Q: What surface does this nanobody cover on its target, an LprI-like (lysozyme inhibitor) N-terminal domain-containing protein from Enterobacterales?

Target: MRRILAVILLYSSFSHSADICHNITTSDQVASCSESKKDLADEYLNKQYSALLSKVNSAYMNDEFLKQEFVKNIKVAQRDWIKFRDSNCQLYSFQIDNKSPAYQTTFNECVAKMSEARGKELAELSGNI

Starting binder: QVQLVESGGGSVQAGGSLRLSCAASGTIFFIDVMGWFRQAPGKEREGVAALNTKDGSTYYADSVKGRFTVSLDNAKNTVYLQMNSLKPEDTALYYCAAAFFADIDDLDESKVYYWGQGTQVTVSA

A: It covers a helical face where target L45, Y49 and I82 offer hydrophobic contact, flanked by acidic D42 and E43 and basic K75, R79 and K83. The binder reaches it through CDR1 and CDR3. The structures are modeled, and every binding effect is a prediction drawn from them. Numbering is sequential along each chain, with no antibody scheme. Each candidate modifies the baseline, the best binder so far.

Q: Would F101→E + Y113→D likely compromise the binder's hold?

A: Yes, severely, by prediction. In CDR3, F101 lies against target Y49, K75, Q78, R79 and I82, while binder Y113 touches target I82 and K83 and hydrogen-bonds to D86. No reliable pose emerges, plausibly because carboxylates cannot replace rings over hydrophobic I82.

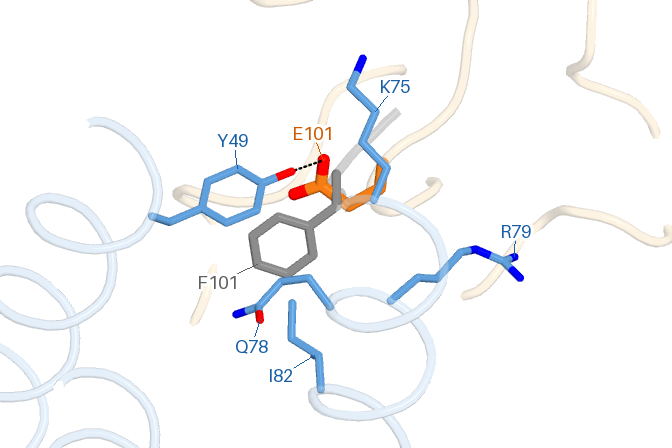
F101→E near target Y49, R79 and I82, with the old side chain gray, the new orange and target residues blue. Only one of the repeated predictions is pictured each time, with dashes for its possible hydrogen bonds; the discussion ignores those that don't recur across predictions.

Q: Does F100→E + D103→Y make a better binder?

A: No, a far worse one is predicted. These CDR3 substitutions put charge where a ring meets target I82 and remove the acid paired with target K75. Either could explain why the binder cannot be confidently placed.

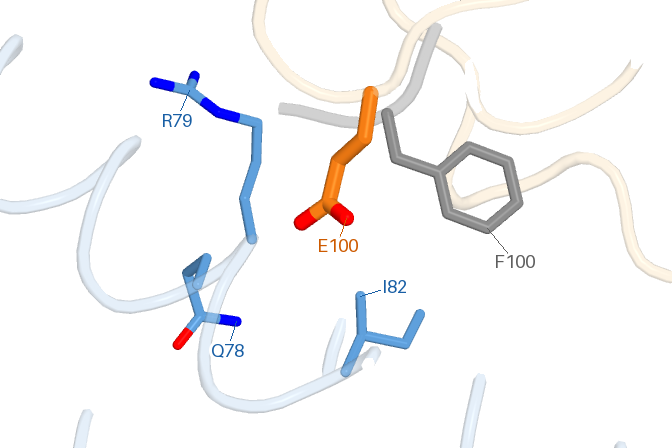
F100→E overlaid on the baseline pose, near target Q78, R79 and I82.

Q: Assess whether K111→D + Y113→F damages binding.

A: It does; predicted binding suffers. Binder K111 sits by the like-charged target R79, whereas D111 touches target K83. Binder F113 keeps no steady contact, and binder T27 loses target K38 and D42. New backbone hydrogen bonds to target N46 and K75 apparently don't compensate.

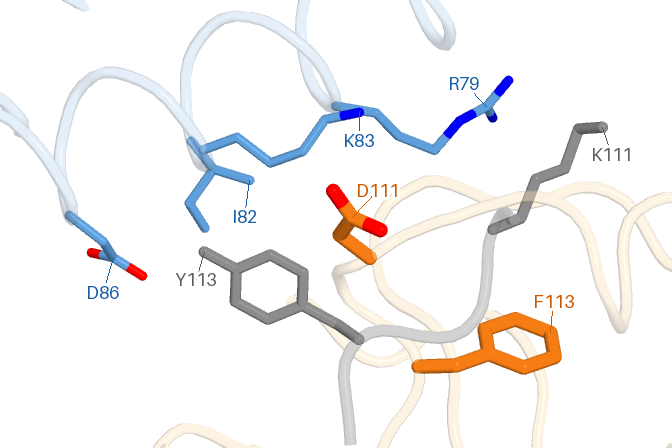
K111→D + Y113→F near target R79, I82, K83 and D86.

Q: Is F29→Y + A102→Y likely to be harmful?

A: Yes, it is predicted to harm binding. In CDR1, Y29 keeps target D42, E43 and N46 but loses F14. Binder position 102 only grazes target K75 and R79 either way. These contacts don't clearly explain the decline.

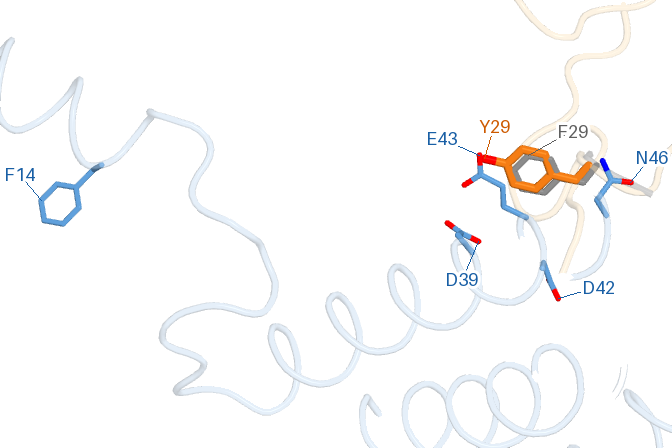
F29→Y near target F14, D42, E43 and N46.

Q: True or false: T27→N + F29→L + D32→K would cost some binding.

A: True; the predicted loss is large, with no dependable pose. In the baseline's CDR1, T27 hydrogen-bonds to target K38, F29 covers the acidic edge, and D32 forms a salt bridge with target K75. Reversing that charge probably brings repulsion, though its effect isn't isolated.

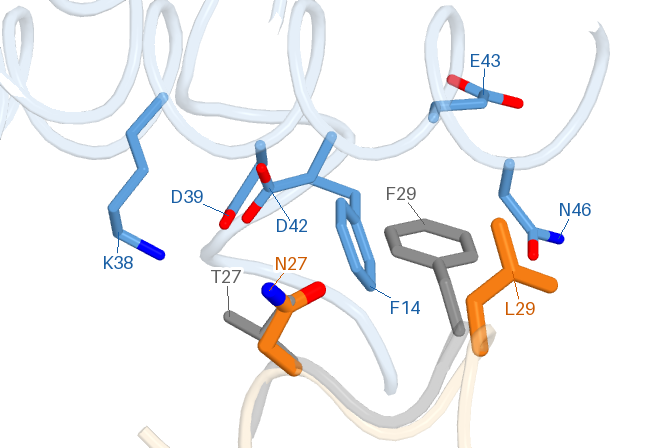
T27→N + F29→L overlaid on the baseline pose, near target K38, D42, E43 and N46.

Q: Would the T27→R + F101→I + D103→E candidate bind less well than the baseline?

A: Yes, far less well in the model, and its placement is uncertain. Arginine may repel target K38, isoleucine lacks the broad ring that spans target Y49 to I82, and glutamate lengthens the acid facing target K75. Any could contribute.

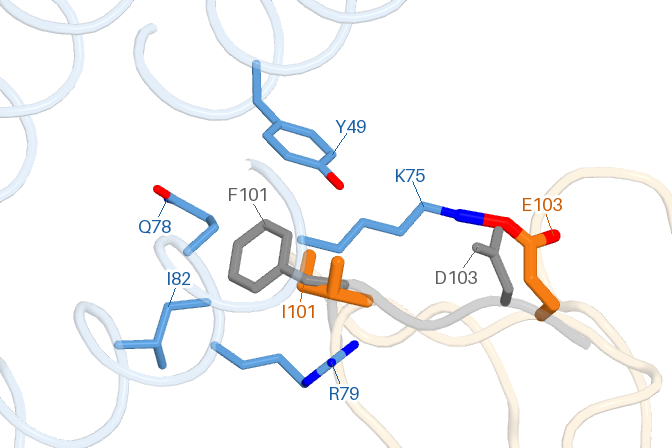
F101→I + D103→E near target Y49, K75, R79 and I82.

Q: Would D32→S + Y113→H likely weaken the hold?

A: Yes, it is expected to weaken greatly. Serine cannot keep the salt bridge to target K75, and histidine offers target I82 a smaller, more polar ring. Without a trustworthy pose, these reasons remain inferences.

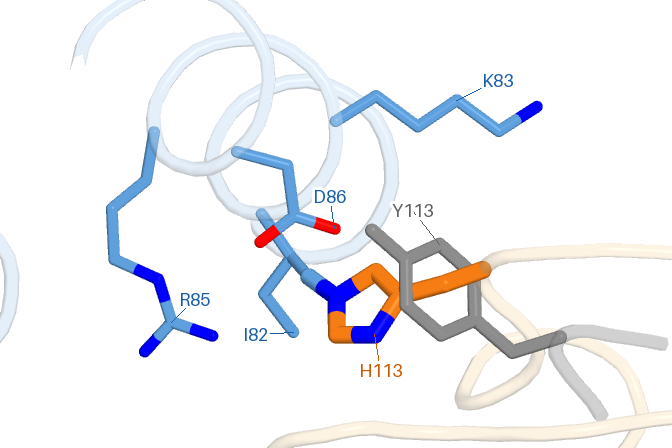
Y113→H near target I82, K83 and D86.

Q: Does T27→W + D103→W improve the binder?

A: No, predicted binding is much worse, and no convincing pose appears. Small polar partners of target K38 and K75 become bulky rings, which may crowd the interface while sacrificing a hydrogen bond and a salt bridge.

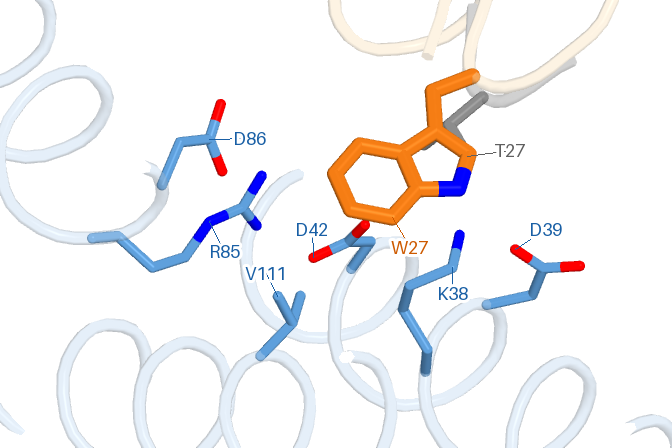
T27→W overlaid on the baseline pose, near target K38, D42 and R85.

Q: Assess whether A102→D + K111→I + Y113→H damages binding.

A: It does; computed binding falls sharply. Binder D102 gains a salt bridge to target R79 and a backbone hydrogen bond to K75. However, binder I111 loses target R79, binder H113 trades target I82, K83 and D86 for R79, and binder T27 disengages. The losses seem to outweigh the gains.

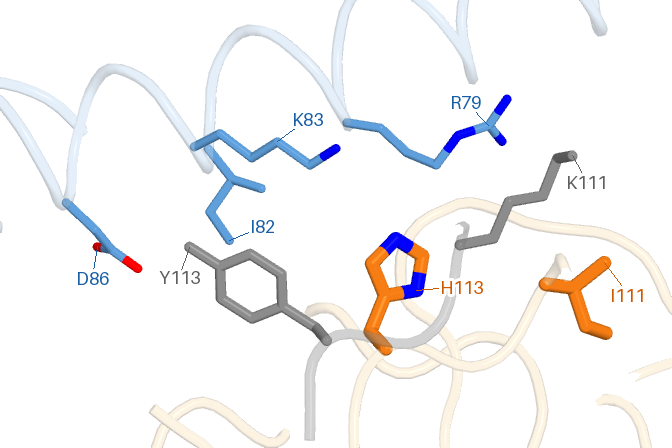
K111→I + Y113→H near target R79, I82, K83 and D86.

Q: Is K54→G + K111→E likely to be harmful?

A: Yes, modeled binding is worse. Binder E111 turns a like-charge encounter with target R79 into a salt bridge, and binder T27 gains a hydrogen bond to target D39. CDR2 loses only a glancing touch on target N46. The contacts don't explain the result, though glycine might loosen that loop.

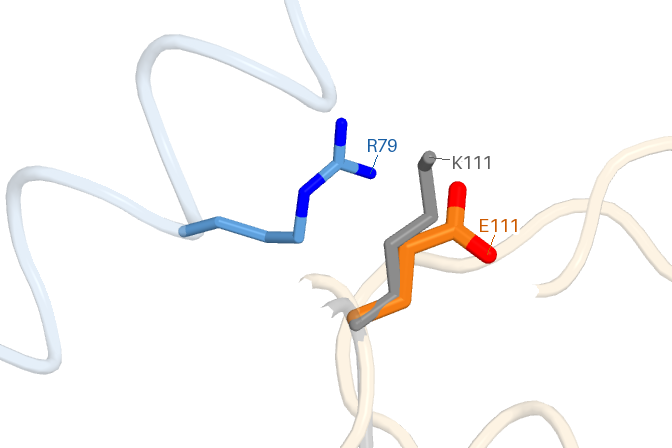
K111→E near target R79.

Q: True or false: F29→I + D32→E would cost some binding.

A: False; predicted binding improves, and this becomes the baseline. Binder I29 keeps target E43 and N46, though packing on F14 and D42 is reduced. The longer binder E32 retains the salt bridge to target K75 and also reaches Y49, resting against it and hydrogen-bonding. That reach may help, but the substitutions share the credit.

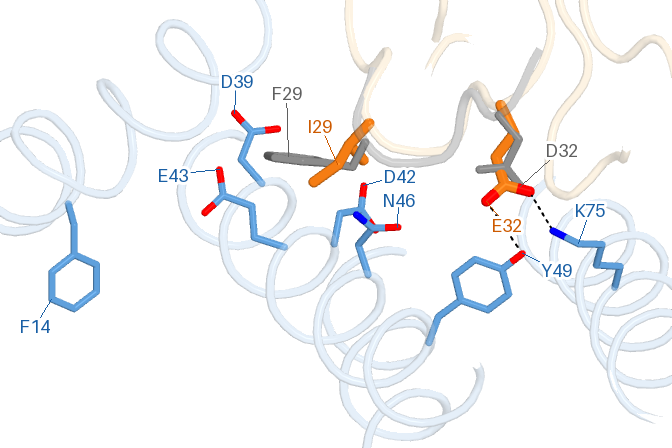
F29→I + D32→E near target E43, N46, Y49 and K75.

Q: Would the F100→Y + Y113→F + Y114→F candidate bind less well than this baseline?

A: No, it is predicted to bind better, so all three carry forward. Binder Y100 stays on target I82. Binder F113 gives up hydrogen bonds to target D86 and the I82 backbone, but now lies against R79 as well as I82 and K83. Binder position 114 stops brushing target D86, and binder T27 loses its bond to target K38. Since Y113→F makes no steady contact alongside K111→D, its value probably depends on its neighbors.

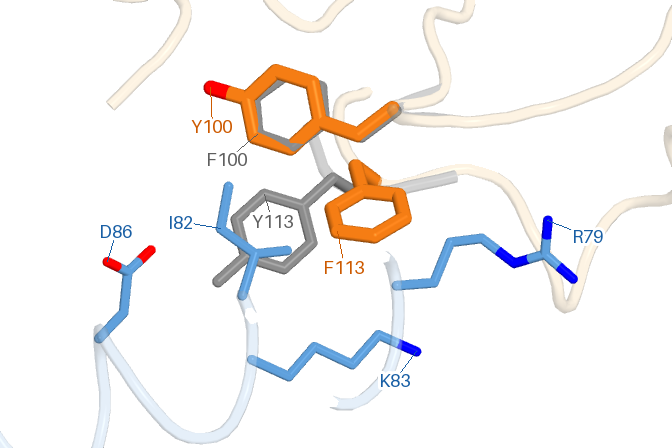
F100→Y + Y113→F near target R79, I82, K83 and D86.

Q: Would E32→Y + Y100→L + A102→G likely compromise the hold?

A: Yes, badly, according to the model, which finds no reliable pose. The acid linking target Y49 and K75 disappears, as does a ring on target I82, and glycine may make CDR3 more flexible.

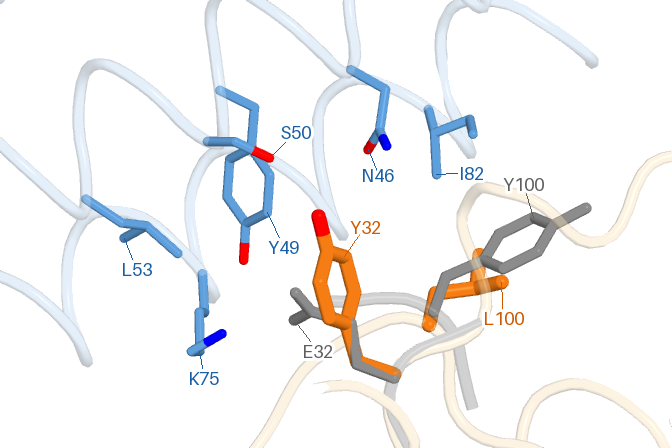
E32→Y + Y100→L overlaid on the baseline pose, near target Y49, K75 and I82.

Q: Does I29→Q + F30→L + F101→Q make a better binder?

A: No, a much worse one is expected, with its pose unresolved. Binder I29 covers the acidic edge, F30 meets target D42, L45, N46 and I82, and binder F101 spans target Y49 to I82. Smaller or polar replacements probably erode this packing.

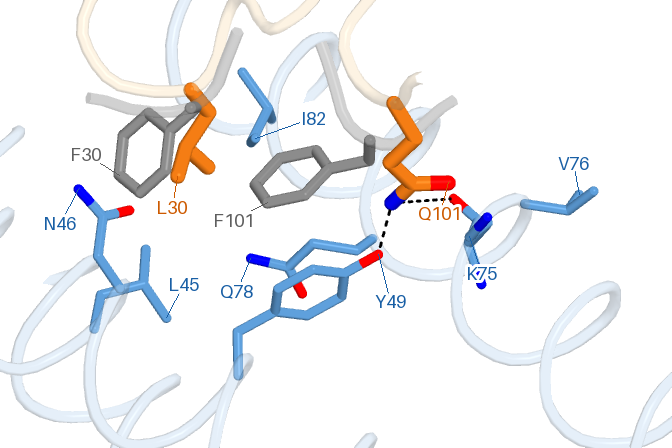
F30→L + F101→Q near target L45, Y49 and I82.

Q: Assess whether Y100→F + F101→V damages binding.

A: It does; predicted binding drops steeply, with no credible placement. Both baseline rings touch target I82. Earlier baselines accommodate binder F100, so suspicion falls on valine, probably too short to replace F101.

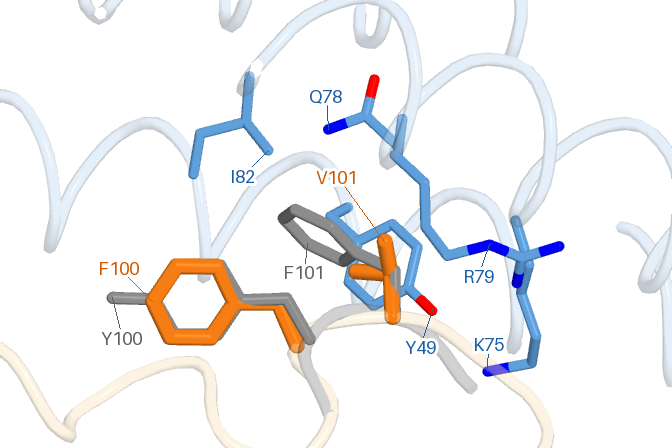
Y100→F + F101→V overlaid on the baseline pose, near target Y49, R79 and I82.

Q: Which design is best overall?

A: The one carrying F29→I + D32→E + F100→Y + Y113→F + Y114→F. It has a confidently modeled interface and is predicted to bind far better than the start.

Final binder: QVQLVESGGGSVQAGGSLRLSCAASGTIIFIEVMGWFRQAPGKEREGVAALNTKDGSTYYADSVKGRFTVSLDNAKNTVYLQMNSLKPEDTALYYCAAAYFADIDDLDESKVFFWGQGTQVTVSA

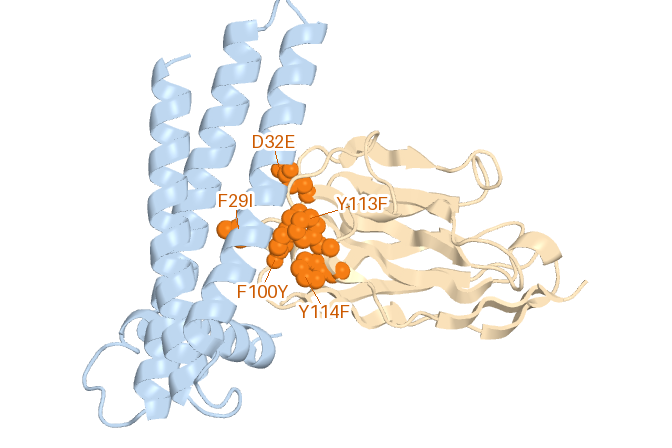
The final complex, with the target pale blue, the binder pale orange and substituted side chains as orange spheres.

Q: What does this target want from a binder?

A: The predictions favor aromatic rings around target I82, supplied by binder positions 30, 100, 101 and 113. They also favor a hydrophobic side chain such as isoleucine at binder 29, against target D42, E43 and N46, and acids near target K75: aspartate at binder 103 and glutamate at 32, which also reaches target Y49.

They disfavor candidates that replace binder F101, remove either acid, or put charged residues or histidine in the aromatic cluster. Adding a salt bridge to target R79 is not enough, and the best design keeps binder K111 against it. Because every candidate combines substitutions, these preferences are inferred from combinations.